Designing a minibinder against a Xenorhabdus tail fiber assembly protein

A loop tryptophan is the landmark of this site, offering a broad aromatic face beside a proline-rich stretch and a few charged side chains. It belongs to our target, a tail fiber assembly protein from Xenorhabdus, or possibly one domain of it.

Target sequence: MSKTYIYCANNEKCDPPCPGFWPVDERHHYPDTFPDTGVEVDEAVKQRFDGQWPSGKRLGCDEHGYPAWIDIPPPPPPTPEELQQRAESQKSSLRQQADIAIVPLQYAVDLQMETDSERAALTEWKRYCVLLNRVDCSTAPNIDWPKTP

Starting binder, 66 residues: SRREELLRKIRNKHGPFVHMIVSKFGVSLDNDRVLEALERNPDRIPLEYRPGAERLKALLEKVRAQ

In silico complex, binder last:
């Protein structure tokens, strides 16, 4: 026996409001959100639209309310200000990563408990931070990031 | 149980969105797989759904903690 669904392209009772297929025989699972409006579709139609979305598309409806793939507009290119902000965020993230690596090495040196390997690693991380601090994010996206140790 | 209450809430209020995520990312209908997809792909969620995606992530994290 073929399963029947109600397709609703934008069910505002849901969080978030979204398109979906509600099985008629499972209405009891949706006491607050089963759609008041929609179109009946069969299992074949549901399966046709139940797979992975085509590139650049999202599920919507045609002029009669039946499922259809509709375009998601591409995002605009980033502005120079957005590129610089992304670079500033990256610089901050890399500095945080370096600080996490430095703290235990610095403790070892401060307590005179370090190995030669730990001392060398601390020097390399400190050099990295010096180079990172000199990065000019206003040149994004053309940034020569220092190589992590 | 608390877990069962959370799962009923997710099915009722968020079920179609969960199913949309399953379909979009080709993952199994499994709370951990859906949560993983949302965590790893924030930029692939259409802008209009991102606030709801954050609410769903929070609920799925609560389910995992049970």
């Amino acid at each position: 026996m073929s399963k029947t669904y109600i397709y609703c392209a934008n069910n505002e009772k849901c969080d978030p409001p979204c398109p979906g297929f509600w099985p008629v025989d499972e209405r009891h699972h949706y006491p607050d959100t089963f759609p008041d409006t929609g179109v009946e579709v069969d299992e074949a139609v549901k399966q046709r639209f139940d797979g992975q979305w085509p590139s650049g598309k999202r599920l919507g409806c045609d002029e009669h309310g039946y499922p259809a793939w509709i375009d998601i507009p591409p995002p605009p290119p980033p502005t120079p200000e957005e590129l610089q902000q992304r670079a500033e965020s990256q610089k901050s993230s890399l500095r945080q990563q370096a600080d996490i690596a430095i703290v235990p090495l610095q403790y070892a040196v401060d307590l005179q408990m370090e190995t030669d390997s730990e001392r060398a690693a601390l020097t390399e991380w400190k050099r990295y931070c010096v180079l990172l601090n000199r990065v000019d994010c206003s040149t994004a996206p053309n940034i020569d990031w220092p190589k992590t140790p | 149980s608390r877990r069962e209450e959370l799962l009923r809430k997710i099915r009722n209020k968020h079920g179609p969105f969960v199913h949309m995520i399953v379909s979009k990312f080709g993952v199994s209908l499994d709370n951990d797989r859906v949560l993983e997809a949302l965590e790893r792909n924030p930029d692939r969620i259409p802008l209009e759904y991102r606030p709801g995606a954050e609410r769903l992530k929070a609920l799925l994290e609560k389910v995992r903690a049970q």

All structures and binding outcomes here are computed, and none has been tested by experiment.

At the start, the binder's first helix lies along the target's Cys14 to Pro19 loop and reaches target Asp50 and Trp53. Its third helix touches the same loop and forms salt bridges with target Asp15 and Arg58. Each mutant is built on the best design so far, which we call the baseline. Mutations always refer to the binder.

The Phe17Trp mutant is predicted to be a weaker binder than the baseline. Phe17, in the first helix, rests against target Pro16. With tryptophan there, the complex cannot be modelled reliably, so we have no new contacts to read. The larger ring may simply not fit.

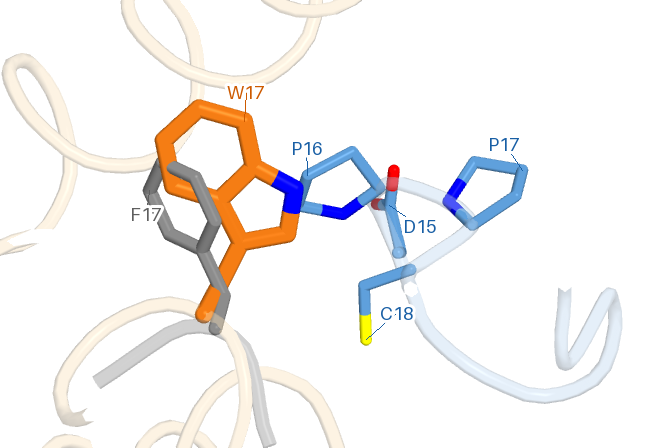
Phe17Trp near target Asp15 to Cys18, with the old side chain in gray, the new one in orange and the target's residues in blue. Each close-up shows one of several predicted models, with close polar atoms joined by dashes; the text goes by what most predictions agree on, which may be fewer bonds.

Applied to the baseline, Glu48Gln is predicted to be binding-neutral. Glu48, in the third helix, forms a salt bridge with target Arg58, while the uncharged glutamine makes no lasting contact. This ion pair seems to be worth little, as is common where water competes for the charges. Glu48 stays.

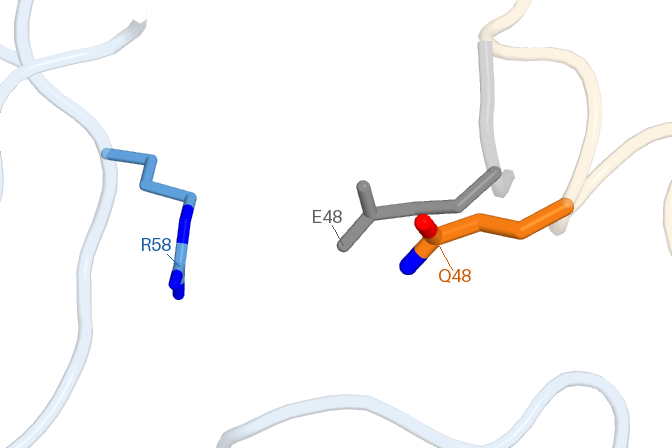
Glu48Gln with target Arg58.

Following Leu47Tyr, the binder is predicted to bind the target more strongly. Leu47, in the third helix, has no consistent partner, but tyrosine reaches target Pro75 and Pro76. Aromatic rings stack well on proline rings, which probably explains the gain. Binder Pro46 also picks up target Ile72 and binder Tyr49 meets target Arg58, although the first helix loses hydrogen bonds to target His29 and Thr33. This mutant becomes the baseline.

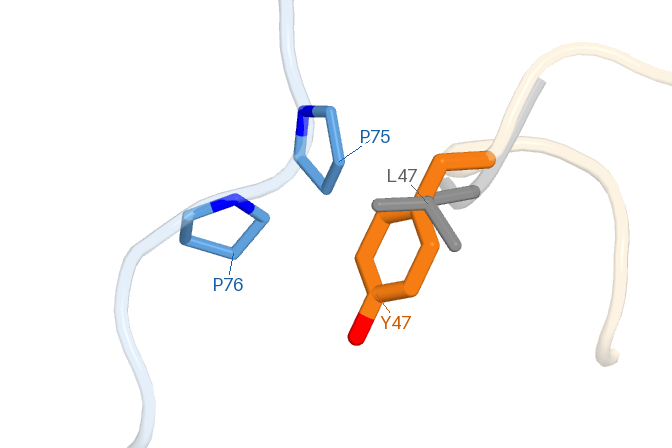
Leu47Tyr with target Pro75 and Pro76.

The Glu48Asp mutant is predicted to bind about as well as the baseline. Glutamate here lies against target Arg58 and Pro73, and the shorter aspartate keeps only the salt bridge to Arg58. As with glutamine, the position appears forgiving, and the baseline is unchanged.

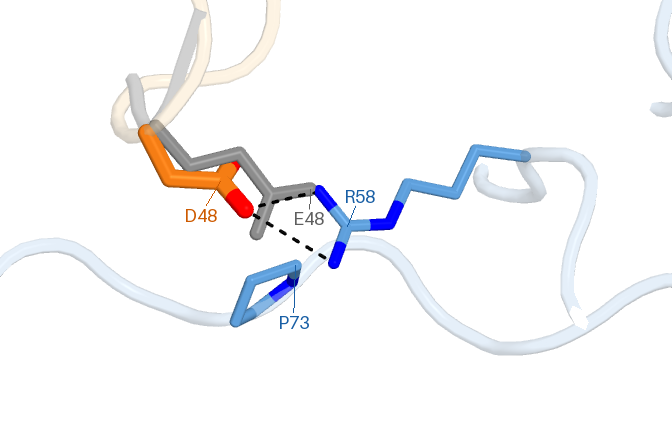
Glu48Asp with target Arg58 and Pro73.

Applied to the baseline, Gly52Tyr disfavors predicted binding. Gly52, in the third helix, only grazes target Asp15 and Pro16. Tyrosine does pack against that proline, but binder Met20 loses target Pro19, and hydrogen bonds to target Thr33 and the Asp50 backbone disappear. The added bulk may push the first helix out of position, so a new contact need not be a net gain. Glycine stays.

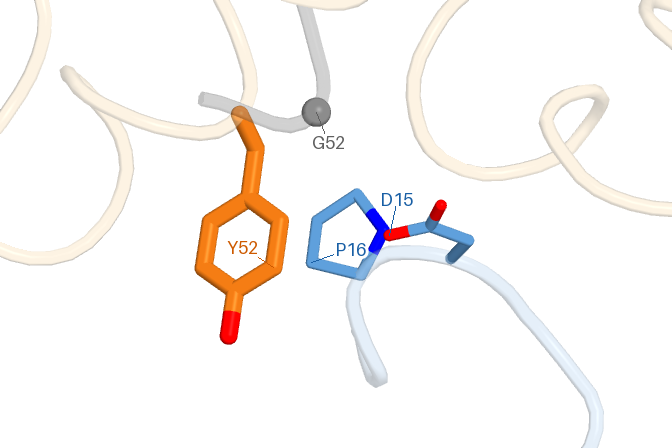
Gly52Tyr with target Asp15 and Pro16.

Following Pro16Asn+Ser23Arg, the modelled binding is stronger. Both positions lie in the first helix. Binder Pro16 touches target Cys14 and Trp22; asparagine keeps these, adds target Cys18, and hydrogen-bonds to the backbone of Cys18 and Pro19. Proline-rich loops are short of backbone NH groups and often leave carbonyls free for such a donor.

Binder Ser23 hydrogen-bonds to the backbone of target Asp50 and Gly51. Arginine instead lies against both, forms a salt bridge with Asp50, and makes backbone-to-backbone hydrogen bonds with target Gln52 and Trp53. Either mutation could account for the improvement, and we cannot divide the credit. Both are carried forward.

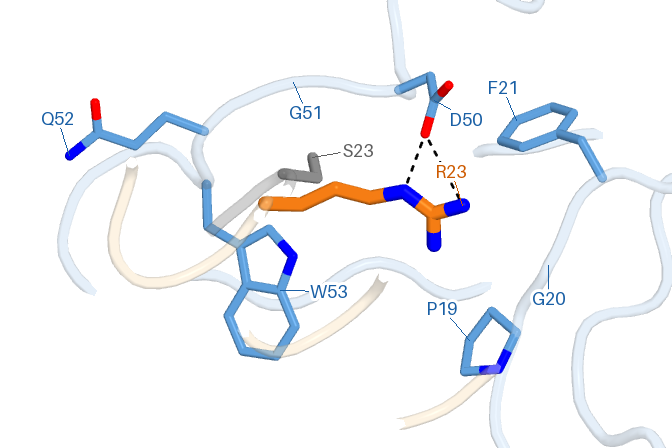
Ser23Arg, from the double mutant, with target Pro19 to Phe21 and Asp50 to Trp53.

The Lys13Thr+Tyr49Arg mutant is expected to be a weaker binder than the baseline. In the first helix, threonine keeps the backbone hydrogen bond that Lys13 makes with target Asp15 and adds some packing there. In the third, Tyr49 touches target Pro16, Cys18 and Arg58 and hydrogen-bonds to Arg58. Arginine retains only Pro16 and finds the backbone of target Pro17, while binder Lys24 and Pro46 lose target Trp53. Trading a well-placed ring for a positive charge near target Arg58 is a plausible cause, though not an isolated one. Neither mutation is kept.

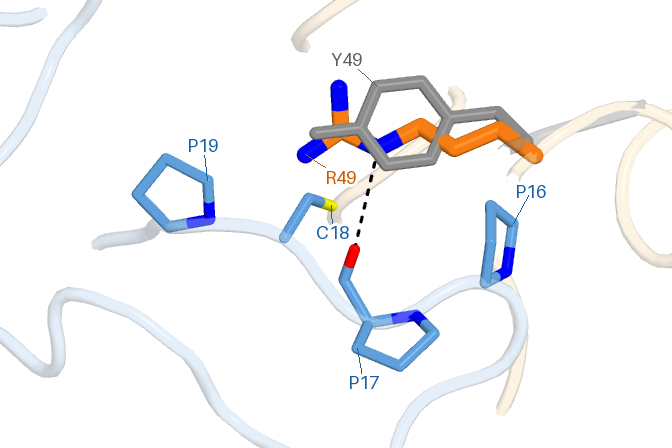
Tyr49Arg with target Pro16 to Pro19, the old binder laid onto the new pose.

Applied to the baseline, Arg55Tyr is unfavorable for predicted binding. Arg55, in the third helix, forms a salt bridge with target Asp15, whereas tyrosine finds no stable partner. Binder Tyr49 also loses target Pro16 and its hydrogen bond to Arg58. Unlike the ion pair at position 48, this one appears to help hold the helix in place, and Arg55 stays.

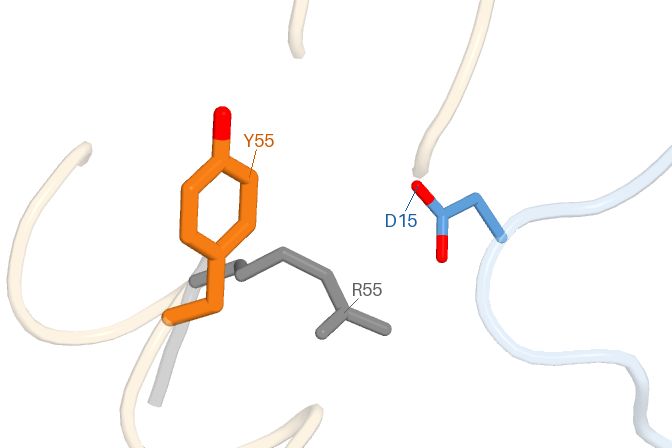
Arg55Tyr with target Asp15.

Following Lys24Pro, the binder is predicted to bind more weakly. Lys24, in the first helix, lies against target Trp53, and proline does too. However, binder Asn16, Phe17 and Met20 all lose interactions with target Cys18, and Met20 shifts toward target Gly20 and Phe21. Proline lacks a backbone NH and may distort the helix, besides removing a long, charged side chain. Lysine is retained.

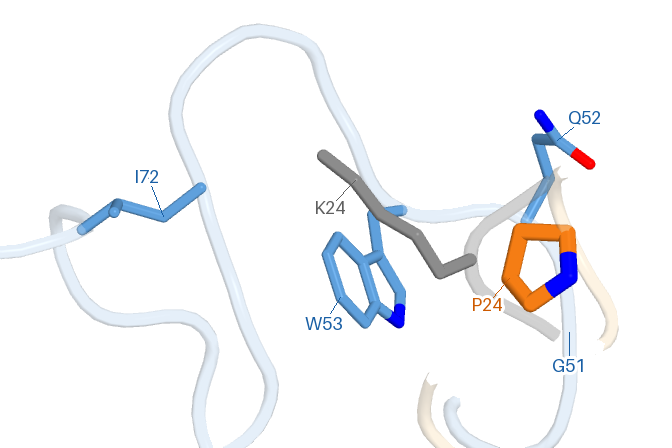
Lys24Pro with target Gly51 to Trp53 and Ile72.

The Phe17Tyr+Tyr47Gln mutant is modelled as a weaker binder than the baseline. Tyrosine at 17 keeps phenylalanine's contacts with target Pro16 and Cys18 and adds a hydrogen bond to the Pro16 backbone. Glutamine at 47 gives up the ring packing on target Pro75 and Pro76, only brushing the latter. Binder Lys13 and His14 also let go of target Asp15. Losing the ring at 47 fits the earlier gain from adding it, but Tyr17 may share the blame. The baseline stands.

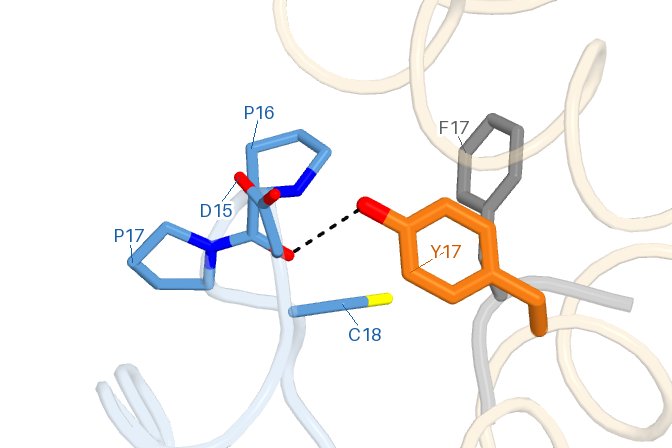
Phe17Tyr, from the double mutant, with target Asp15 to Cys18.

Applied to the baseline, Met20Tyr+Phe25Thr strongly disfavors predicted binding. Met20, in the first helix, sits against target Cys18 and Trp53. Tyrosine lies instead along target Pro19, Gly20 and Phe21, hydrogen-bonding to the Phe21 backbone. Binder Phe25 scarcely reaches target Gln52, while threonine there meets Trp53. Meanwhile binder Asn16 loses its hydrogen bonds to target Cys18 and Pro19. The helix seems to have shifted, perhaps because tyrosine is too large, although either mutation could be responsible. Both are dropped.

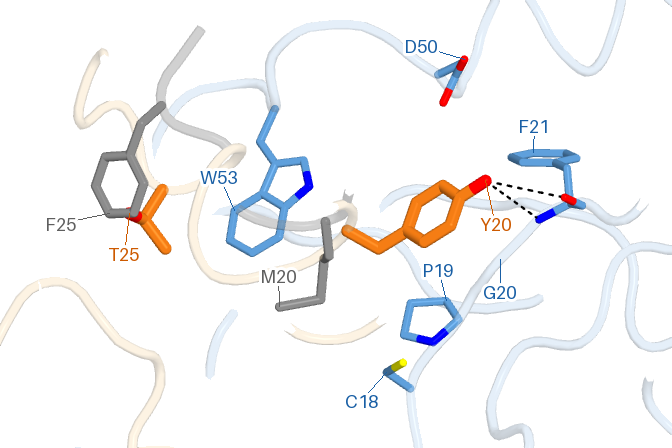
Met20Tyr+Phe25Thr with target Cys18 to Phe21, Asp50 and Trp53.

Following Glu48Pro+Arg55Glu, the binder is predicted to bind far more weakly. The original residues form salt bridges with target Arg58 and Asp15, respectively, and the mutant yields no trustworthy placement. Since position 48 can lose its charge, likelier causes are repulsion between the new Glu55 and target Asp15, or proline disturbing the third helix. We keep neither.

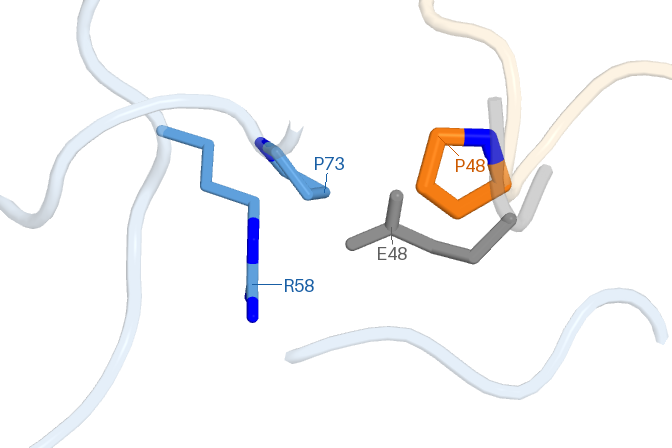
Glu48Pro, from the double mutant, with target Arg58 and Pro73.

The Met20Leu mutant is predicted to be a stronger binder than the baseline. Methionine touches target Cys18 and Trp53, whereas leucine settles against Cys18 and Pro19. Binder Arg55 adds packing on target Asp15, and binder Asn16 loses its hydrogen bond to the Cys18 backbone. The contacts alone do not clearly explain the gain, but a compact, less flexible hydrophobic side chain may suit this loop better. Leu20 joins the baseline.

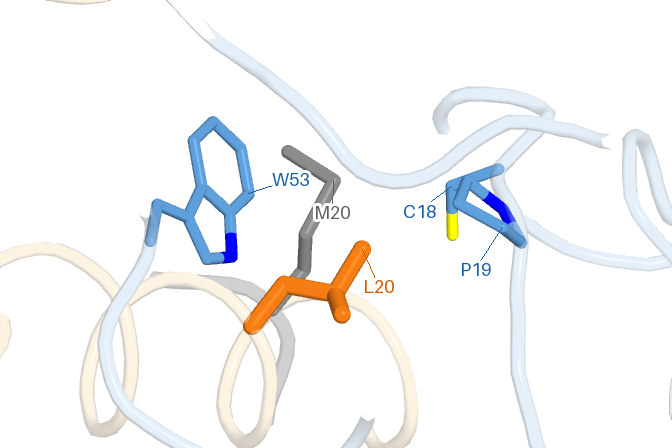
Met20Leu with target Cys18, Pro19 and Trp53.

Applied to the baseline, Lys24Thr is predicted to be highly unfavorable for binding. Threonine still touches target Trp53, but binder Leu20 loses target Pro19, Pro46 loses target Ile72, and Asn16 rearranges its contacts. These changes hardly account for so large a drop. A short, beta-branched residue is a poor helix former and may cover the tryptophan less well than lysine, which stays.

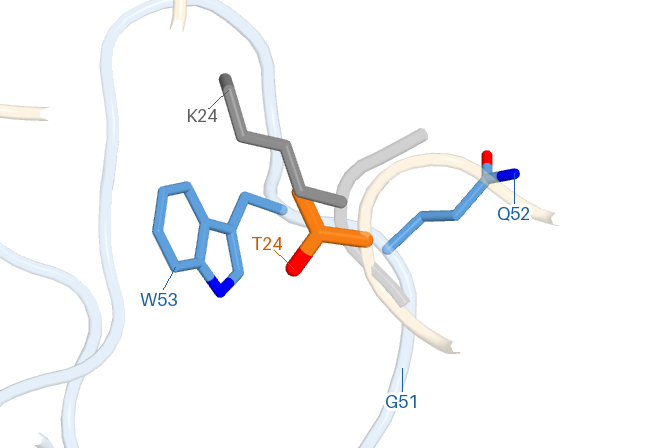
Lys24Thr with target Gly51 to Trp53.

Following Phe17Met, the computed binding is much weaker. Phenylalanine rests on target Pro16 and Cys18, and with methionine no dependable complex emerges. Taken with the tryptophan mutant, this suggests that hydrophobicity is not enough and that the position needs a ring of about phenylalanine's size. Phe17 remains.

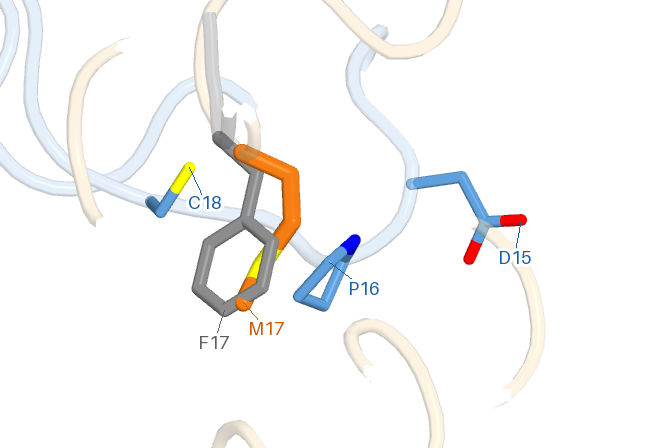
Phe17Met with target Asp15, Pro16 and Cys18.

The Lys24Arg mutant is predicted to be about the same as the baseline in binding. Arginine lies on target Trp53 just as lysine does. Both are long, positive and comfortable in a helix, and both can form cation–π interactions with tryptophan. Proline and threonine lack these features, which may explain the difference. The baseline keeps lysine.

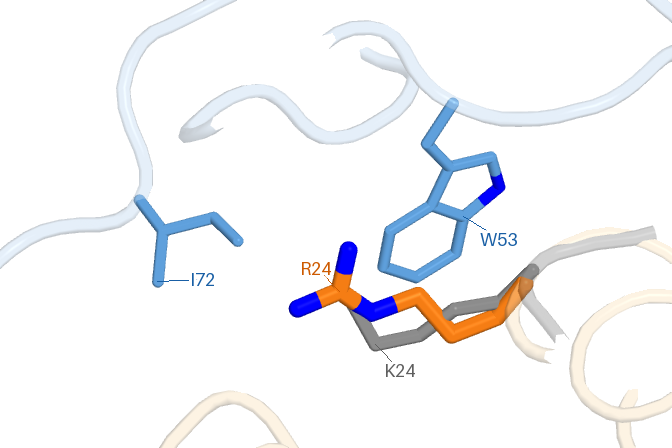
Lys24Arg with target Trp53 and Ile72.

The best design overall therefore carries Pro16Asn+Met20Leu+Ser23Arg+Leu47Tyr. It is predicted to bind far better than the starting binder, and its interface is modelled with confidence.

Final sequence: SRREELLRKIRNKHGNFVHLIVRKFGVSLDNDRVLEALERNPDRIPYEYRPGAERLKALLEKVRAQ

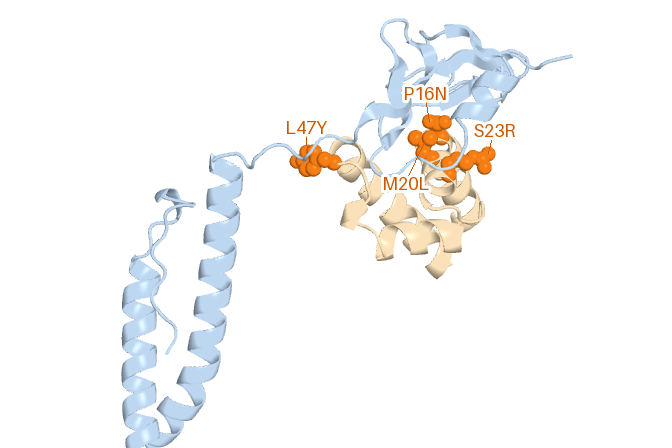
The whole final complex, with the target in pale blue, the binder in pale orange and the side chains that differ from the start as orange spheres.

What does this target want? The predictions favor close-fitting rings and compact hydrophobic groups on its proline-rich surfaces: binder Phe17 on target Pro16 and Cys18, Leu20 on target Cys18 and Pro19, and Tyr47 on target Pro75 and Pro76. Binder Tyr49, spanning target Pro16, Cys18 and Arg58, probably belongs in this group too.

Around that core, they favor arginine at binder position 55 for target Asp15, and lysine or arginine at 24 for target Trp53. Binder Asn16, bonding to the target Pro19 backbone, and Arg23, facing target Asp50, are favored as a pair. Position 48 accepts glutamate, aspartate or glutamine.

The predictions argue against tryptophan or methionine at binder position 17, a bulky ring in place of Gly52, proline or threonine at 24, and removing the positive charge at 55. Less certainly, because these came in double mutants, they also discourage tyrosine at 20, glutamine at 47, proline at 48 and arginine at 49.